Designing a minibinder against an archaeal archaemetzincin

The target was archaemetzincin from an unclassified member of Candidatus Hadarchaeia, and the sequence used may represent only one domain of the protein. Its binding site combined a helical face with a neighboring β-strand and the loops at either end of that strand.

Target sequence: MIIEIVTMGEIPLKLPRDLAYKLEKIYAKLVDGCLVGASLGIPSAAYNAQRNQYDANLILNRLLHRITGENRVLGVFGVDLYTSSCNLNFIFGQAQCPGRVALISLHRLKSEYYGEKPNYKLLLKRATKEAVHELGHTFGLGHCSNLKCVMSFSNSISDVDKKSSAFCGVCEKKLHL

Starting binder, 63 residues: MKVLTILYLKGIFIYRVEYKGKIYYIYEKRGKFIKVYSPDEILSEEQKKEIVKELIKNYLKIN

Backbone model:
Amino acid sequence: MIIEIVTMGEIPLKLPRDLAYKLEKIYAKLVDGCLVGASLGIPSAAYNAQRNQYDANLILNRLLHRITGENRVLGVFGVDLYTSSCNLNFIFGQAQCPGRVALISLHRLKSEYYGEKPNYKLLLKRATKEAVHELGHTFGLGHCSNLKCVMSFSNSISDVDKKSSAFCGVCEKKLHL
Amino acid sequence: MKVLTILYLKGIFIYRVEYKGKIYYIYEKRGKFIKVYSPDEILSEEQKKEIVKELIKNYLKIN
């Protein structure tokens, strides 16, 4: 089975390719490869004007149409997300758990969001952690209490930066990695 | 040149590209371009070099 990466909105040109490389390495025992697929338009129906954000549930629902067999679809979204499923100010991503679709947003992973100069290497590091996290949900993993595990819940960019892109031993065993 | 899809499989990147109205497949392993394939024509070594050069310029080395 493979991971298909699908982009929506303005995404750094090389990021999907570099993410495909990272994900194949981390998920090597579960996936045969990664496909950087289509660039899709942002679905305007998901926009919430009061929040100036997009509802992740509606974005994930659009990605359902791309599912084939056991393959996963990872949406990489260029604008800000919230979820209608709970009362959070924003999210970095969301996924089916278990399931076939996952979504991350680069908006709050970018250094520019925090008033800093563009930093592609840092963006790729952050995006890798969030992609691994959301894809872990598609394989049935919940959140992990180990704050260094990629499956730990992140409330802030500091939480993302502090955790690893790797699974802890407990989560690895659950995935049979 | 426009990169349509990229497949990463077994250590090899396969770039499916559109260039001058035709489709090409470019194979890369660890930074080395090992094959260029066209479904529509047999490519000279000069054509293969041109296609790889365009991929590097337009996709891999963009700032």
């Amino acid at each position: 089975m493979i991971i298909e990466i699908v982009t929506m909105g303005e995404i750094p040109l090389k990021l999907p390719r570099d993410l495909a490389y990272k994900l194949e390495k981390i998920y090597a025992k579960l996936v045969d490869g990664c496909l950087v697929g289509a660039s899709l338009g942002i679905p305007s129906a998901a926009y919430n004007a009061q929040r100036n954000q997009y509802d992740a549930n509606l974005i994930l629902n659009r990605l359902l149409h791309r599912i084939t067999g056991e393959n996963r679809v990872l949406g990489v979204f260029g604008v800000d997300l919230y979820t209608s499923s709970c009362n959070l100010n924003f999210i970095f991503g969301q996924a089916q758990c278990p399931g076939r679709v996952a979504l991350i947003s680069l908006h709050r992973l970018k250094s520019e969001y925090y008033g800093e100069k563009p930093n592609y290497k840092l963006l790729l590091k952050r995006a890798t952690k969030e992609a691994v996290h959301e894809l872990g949900h598609t394989f049935g993993l919940g959140h992990c209490s180990n704050l260094k595990c990629v499956m730990s819940f992140s409330n802030s960019i500091s939480d993302v930066d502090k955790k690893s892109s790797a699974f802890c031993g407990v989560c690895e065993k659950k995935l049979h990695l | 040149m426009k990169v349509l899809t990229i497949l990463y499989l077994k250590g090899i990147f396969i770039y499916r590209v559109e260039y001058k109205g035709k489709i090409y497949y470019i194979y890369e392993k660890r930074g080395k371009f090992i094959k260029v394939y066209s479904p529509d024509e047999i490519l000279s070594e000069e054509q293969k070099k041109e296609i790889v050069k365009e991929l590097i310029k337009n996709y891999l080395k963009i700032n």

The target's helical face presented Leu13, Lys14, Arg17, Ala20, Tyr21 and Glu24. The strand ran from Gly33 to Val36, with Asp32 before it, Gly37 and Ala38 after it, and Ile2 nearby. The starting binder met this surface with three strands, a helix and its C-terminal loop, and each new design was made from the running best and compared with it. All structures and outcomes described here were computed predictions, and none was tested by experiment.

1. The change E28L replaced Glu28, in the binder's third strand, which formed a salt bridge with the target's Arg17. It was predicted to be a large loss for binding. No reliable pose emerged, so there were no new contacts to examine. Leucine has no charge to offer an arginine, and the missing ion pair was the likely cause.

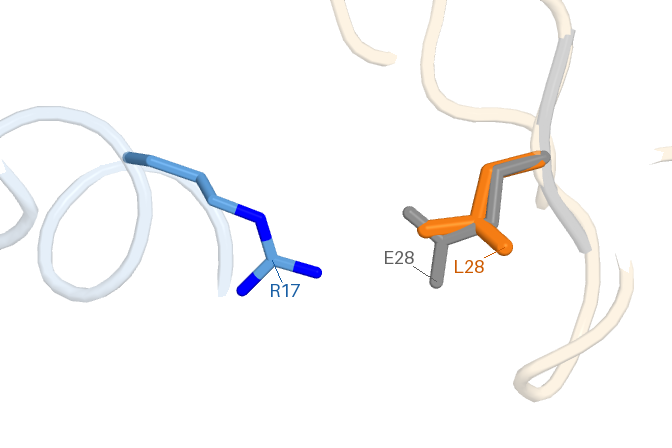
E28L beside the target's Arg17, with the variant laid onto the earlier pose, the old side chain in gray, the new one in orange and target residues in blue. Throughout, dashed lines are the polar contacts of just the one model drawn; the text counts only contacts that most of the models share.

2. E28K exchanged the same glutamate, the partner of the target's Arg17, for lysine. This form of the binder was predicted to grip the target far less tightly, and it could not be placed with confidence. A long, polar side chain was evidently insufficient. Reversing the charge removed the salt bridge and may have added repulsion.

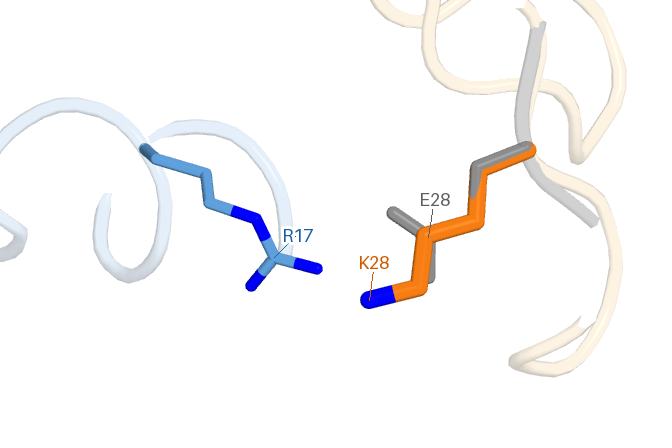
E28K near the target's Arg17, with the variant superimposed on the earlier pose.

3. This design combined L9M and Y59K. Leu9, in the binder's first strand, lay against the target's Asp32. Tyr59, in the binder's helix, contacted the target's Leu13 and Arg17 and hydrogen-bonded to the backbone of Leu13. The predicted association was strongly disfavored relative to the running best, and no dependable pose was found. Lysine plausibly made a poor neighbor for a leucine and an arginine, although this design alone could not separate the two changes.

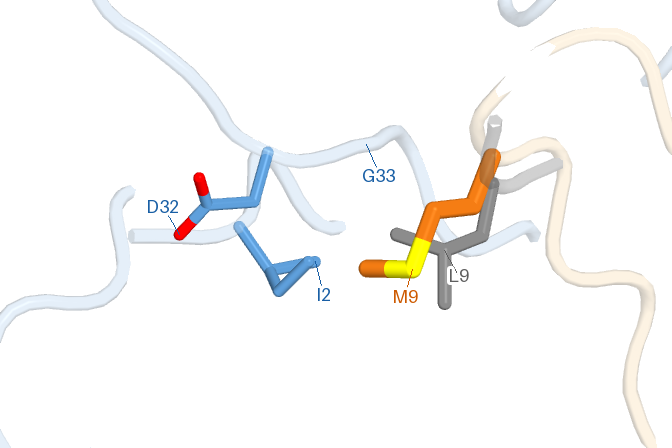
L9M with the target's Ile2, Asp32 and Gly33.

4. T5S removed a methyl group from Thr5, a first-strand residue that only grazed the target's Leu35 and Val36. Binding was expected to be on par with that of the running best, and the change was not kept. Serine made the same marginal contacts, while the binder's Tyr59 lost its packing against the target's Arg17. The methyl group apparently contributed little.

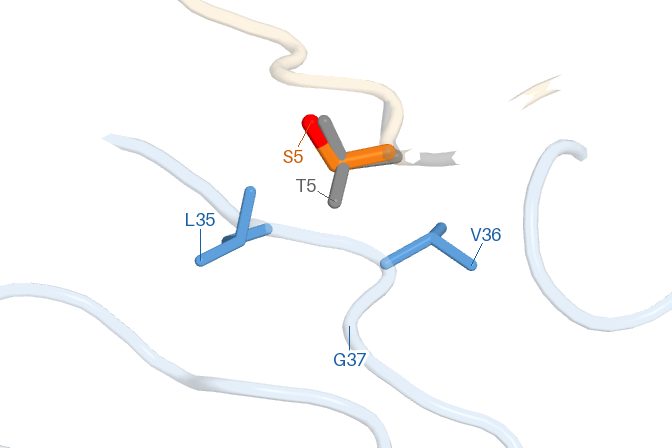
T5S alongside the target's Leu35, Val36 and Gly37.

5. L7M and E28M introduced two methionines. Leu7, in the binder's first strand, rested on the target's Leu35, and Glu28 paired with the target's Arg17. In the prediction, the design was a major setback, with no trustworthy binding arrangement. Removal of the Glu28 charge could have accounted for this, as in designs 1 and 2, so the effect of L7M remained unknown.

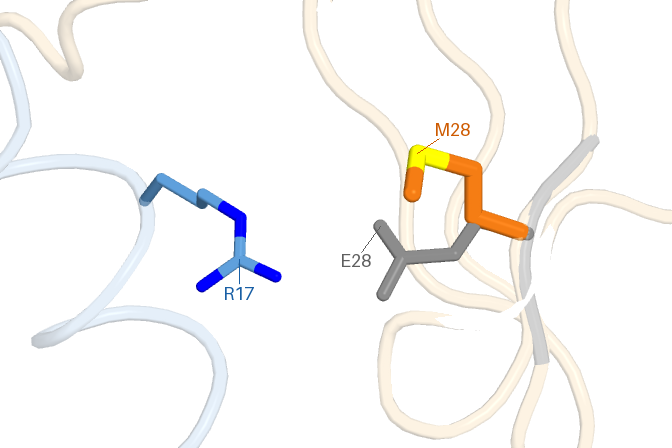
E28M and the target's Arg17, with the variant overlaid on the earlier pose.

6. L9M was next made alone, replacing the leucine that touched the target's Asp32. When it was modeled, the complex was stabilized, and this design became the running best. Met9 retained the contact with Asp32 and added one with the target's Gly33. Its longer, flexible, unbranched side chain probably settled more closely against the exposed backbone at the glycine. The result also pointed to Y59K as the damaging change in design 3.

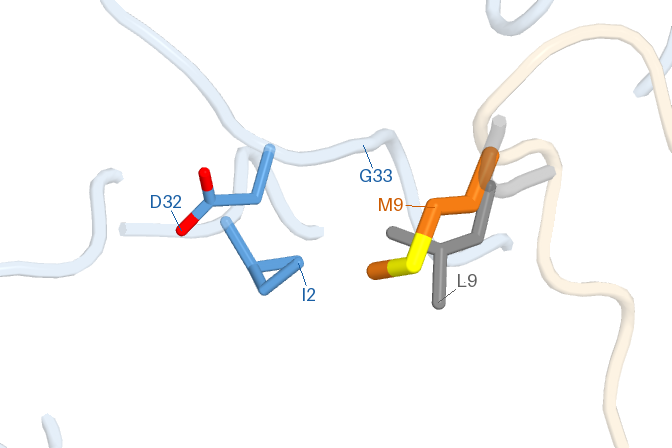
L9M next to the target's Ile2, Asp32 and Gly33.

7. F13M and E28Y were made together. Phe13, in the binder's second strand, lay against the target's Arg17 and Tyr21, while Glu28 supplied the negative charge near Arg17. The pair was a large predicted loss for binding and yielded no convincing pose. Arginine can interact favorably with both aromatic faces and carboxylates, and this design disturbed one partner of each kind. Their separate contributions could not be resolved.

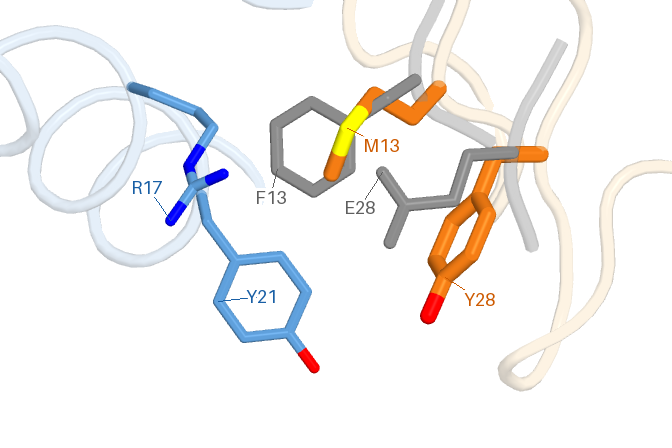
F13M and E28Y with the target's Arg17 and Tyr21.

8. Y8W enlarged Tyr8 in the binder's first strand. The tyrosine's side chain met the target's Tyr21 and Glu24, and its backbone hydrogen-bonded to that of the target's Cys34. The Y8W form was predicted to grip much less tightly, and its position on the target was uncertain. The double ring may have been too bulky to fit beside the target's helix while the two strands stayed paired.

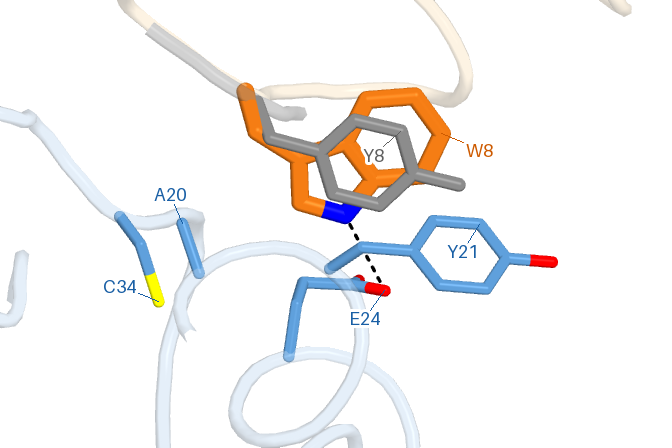
Y8W among the target's Ala20, Tyr21, Glu24 and Cys34.

9. This design paired T5S with I62A. Thr5 brushed the target's Leu35 and Val36, and Ile62, in the binder's C-terminal loop, packed against the target's Leu13. The computed association was favored over the running best, and both changes were carried forward. Ser5 remained at the margin, and Ala62 scarcely reached Leu13, so the contacts did not explain the gain. The earlier neutrality of T5S hinted at a role for I62A, but that change was never tested alone.

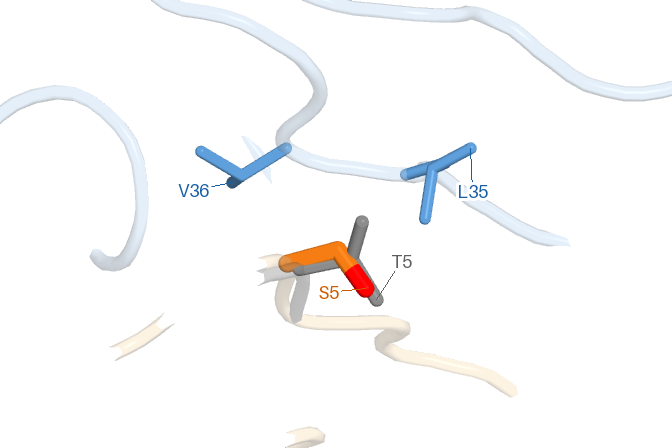
T5S beside the target's Leu35 and Val36.

10. Y59I replaced the helix tyrosine, which by then contacted the target's Leu13, Lys14 and Arg17 and still hydrogen-bonded to the Leu13 backbone. Binding was expected to be stronger, and the variant became the running best. Ile59 kept the packing on Leu13 and Arg17 but gave up the hydrogen bond and the Lys14 contact. The binder's Val3 now reached the target's Leu13, and the binder's Leu60 packed on Lys14, losing its backbone hydrogen bond to that residue and its contact with Arg17. A compact hydrophobic side chain probably let the binder nestle around Leu13, outweighing the lost hydrogen bonds.

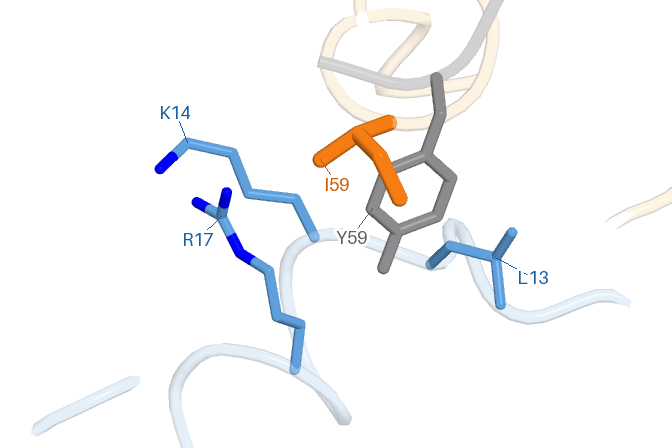
Y59I with the target's Leu13, Lys14 and Arg17.

11. I6W and A62Y introduced two large aromatic residues. Ile6, in the binder's first strand, contacted the target's Arg17 and Val36 and shared a backbone hydrogen bond with Val36, whereas Ala62 had no persistent contact. The predicted result was a severe setback, with no well-defined pose. Tryptophan may have crowded the junction between the target's helix and strand, but a contribution from A62Y could not be excluded.

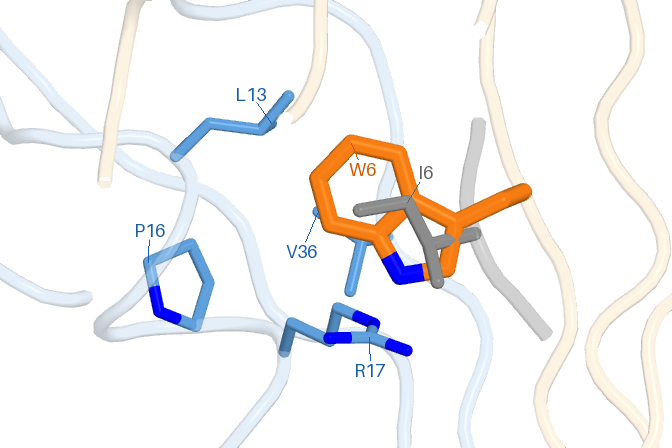
I6W among the target's Leu13, Pro16, Arg17 and Val36.

12. P39L altered a binder loop residue that made no lasting contact with the target, and I59F replaced the isoleucine resting on the target's Leu13 and Arg17. The modeled complex was greatly destabilized. Leu39 made no lasting contact either, and Phe59 touched the same two target residues, but the binder's Val3 lost its hold on Leu13. Restoring a ring at position 59 may have undone the close fit, or removing the proline may have loosened the binder's fold.

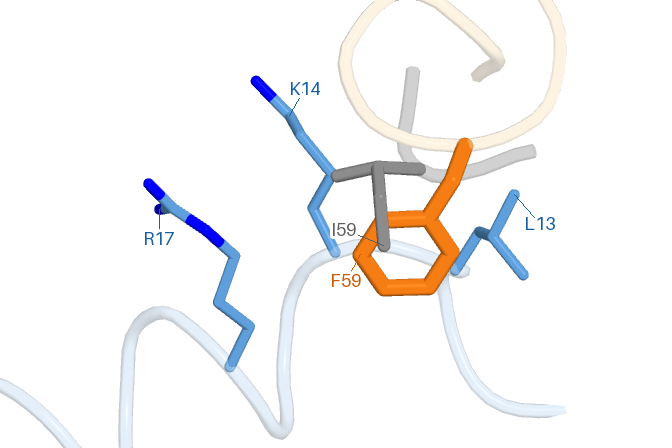
I59F against the target's Leu13, Lys14 and Arg17.

13. E28Y was then made alone, at a stage when Glu28 had only a glancing contact with the target's Arg17. It was a large predicted loss for binding, again without a credible pose. Such a weak contact did not readily explain the size of the effect. The negative charge may have mattered at longer range, or the glutamate may have supported the binder's own structure. The result also showed that design 7 could not be blamed on F13M.

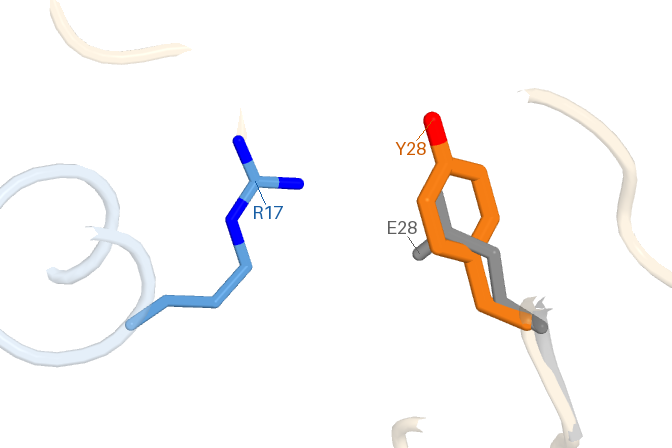
E28Y near the target's Arg17, with the variant placed on the earlier pose.

14. M9F substituted a ring for the methionine lying against the target's Asp32 and Gly33. This form was predicted to grip the target less tightly. Phe9 touched Asp32 but not Gly33, just as the original leucine had. The comparison suggested that position 9 benefited from methionine's flexible reach more than from hydrophobic bulk.

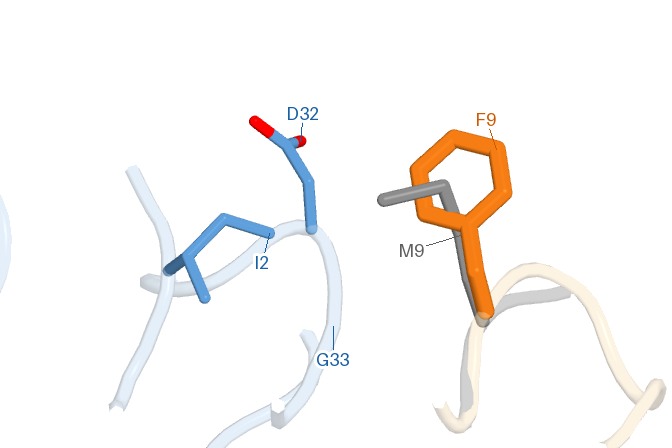
M9F with the target's Ile2, Asp32 and Gly33.

15. Y8F removed the hydroxyl from Tyr8, which packed against the target's Tyr21 and Glu24 and paired through its backbone with Cys34. The predicted association was on par with the running best, and tyrosine was retained. Phe8 preserved all these interactions. Taken with design 8, this implied that a single six-membered ring suited the space and that the hydroxyl was dispensable.

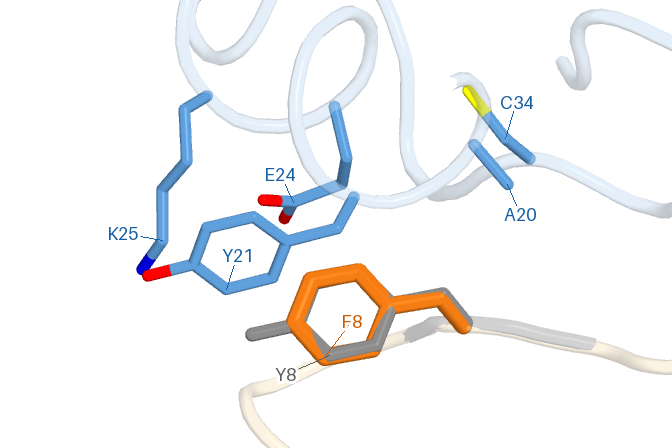
Y8F surrounded by the target's Ala20, Tyr21, Glu24, Lys25 and Cys34.

16. I6T and I14T replaced two binder isoleucines with threonine. Ile6 contacted the target's Arg17 and Val36 and hydrogen-bonded to the Val36 backbone, while Ile14, in the second strand, had no regular contact with the target. Binding was expected to be far weaker, and no pose could be assigned reliably. The smaller, polar threonine may have packed poorly at position 6 or weakened the binder's fold at position 14; the design did not distinguish these possibilities.

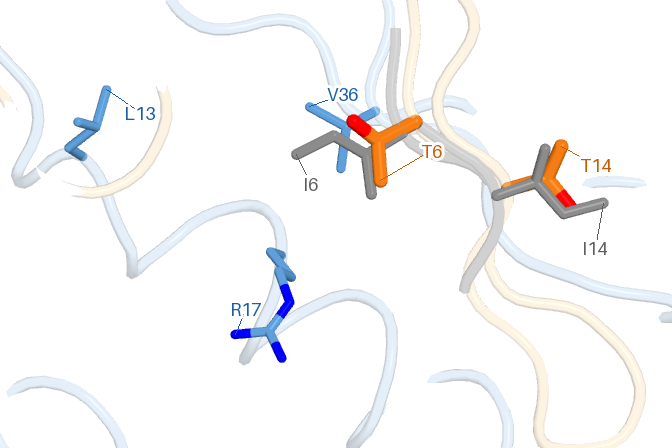
I6T and I14T, shown with the target's Leu13, Arg17 and Val36.

17. N63P changed the binder's last residue, an asparagine with no stable contact with the target. The prediction amounted to a neutral change, and it was not adopted. Pro63 reached the target's Pro12, Tyr120 and Leu123, but the binder's Leu60 lost its packing on the target's Lys14. The gain and loss may have offset each other, illustrating that new contacts need not improve a design.

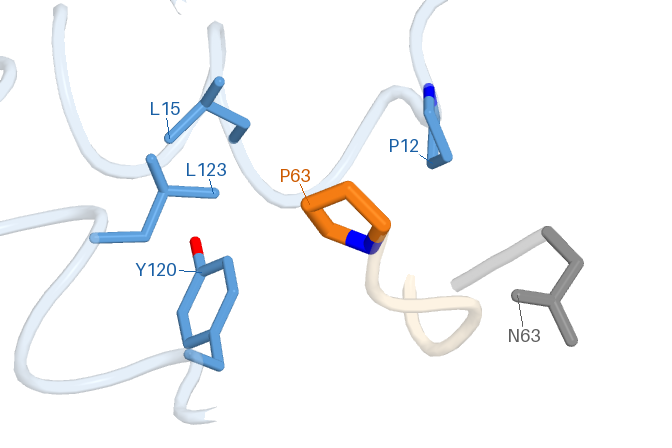
N63P with the target's Pro12, Leu15, Tyr120 and Leu123, the old binder being laid onto the new pose.

18. L7R and L60K replaced two binder leucines with positively charged residues. Leu7 lay on the target's Leu35, and Leu60, in the helix, lay on the target's Lys14. When the pair was modeled, the complex was destabilized. Arg7 still packed against Leu35, but Lys60 made no sustained contact. Repulsion from the target's Lys14 and Arg17 was a plausible cause, as was a poorer match between arginine and Leu35, and neither change was isolated.

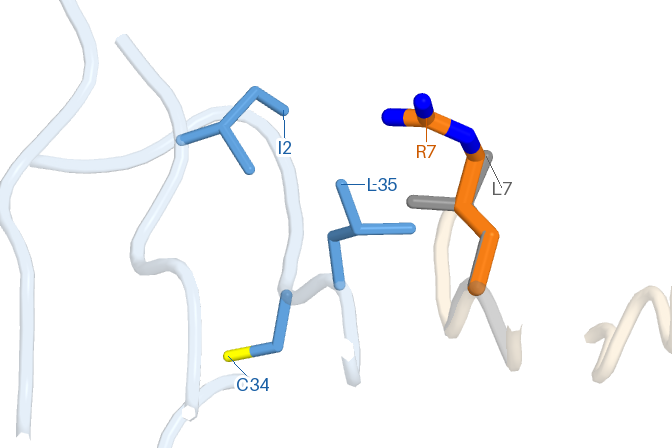
L7R beside the target's Ile2, Cys34 and Leu35.

The best design overall was design 10, which carried T5S, L9M, Y59I and I62A. It was predicted to bind far better than the starting binder, and its interface was modeled with confidence.

Final binder: MKVLSILYMKGIFIYRVEYKGKIYYIYEKRGKFIKVYSPDEILSEEQKKEIVKELIKNILKAN

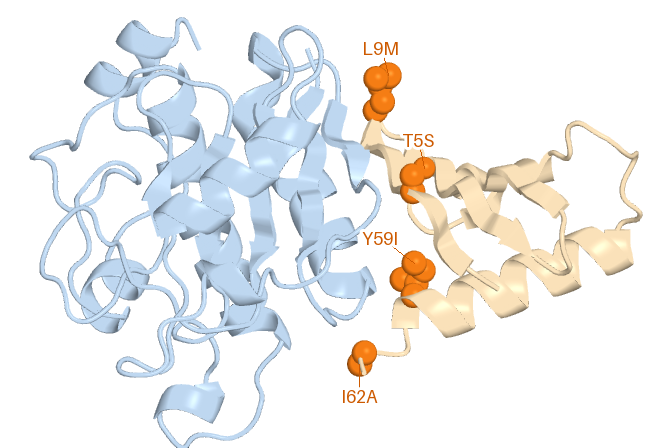
The whole final complex, with the target in pale blue, the binder in pale orange and the side chains that differ from the start as orange spheres.

For this target, the predictions favored a binder that paired with the exposed strand while covering the adjacent helix. Binder positions 6 and 8 supplied backbone hydrogen bonds to the target's Val36 and Cys34. The preferred design had isoleucine at 6, leucine at 7 against the target's Leu35, and flexible methionine at 9 against Asp32 and Gly33. Position 8 accepted either tyrosine or phenylalanine against the target's Tyr21 and Glu24.

On the helical face, the predictions favored a compact hydrophobic residue at binder position 59, with Val3 joining it on the target's Leu13 and with Leu60 against the target's Lys14. The binder's Phe13 and Tyr15 packed on the target's Arg17, although neither was varied alone. Glu28 was best retained even when its direct contact was slight, since every design that replaced it fared much worse.

The predictions argued most clearly against losing that glutamate, placing tryptophan at position 8 or placing phenylalanine at position 9. Evidence from paired changes also cautioned, less certainly, against very bulky or polar residues at 6, a return to an aromatic ring at 59, and positive charges at 7, 59 or 60.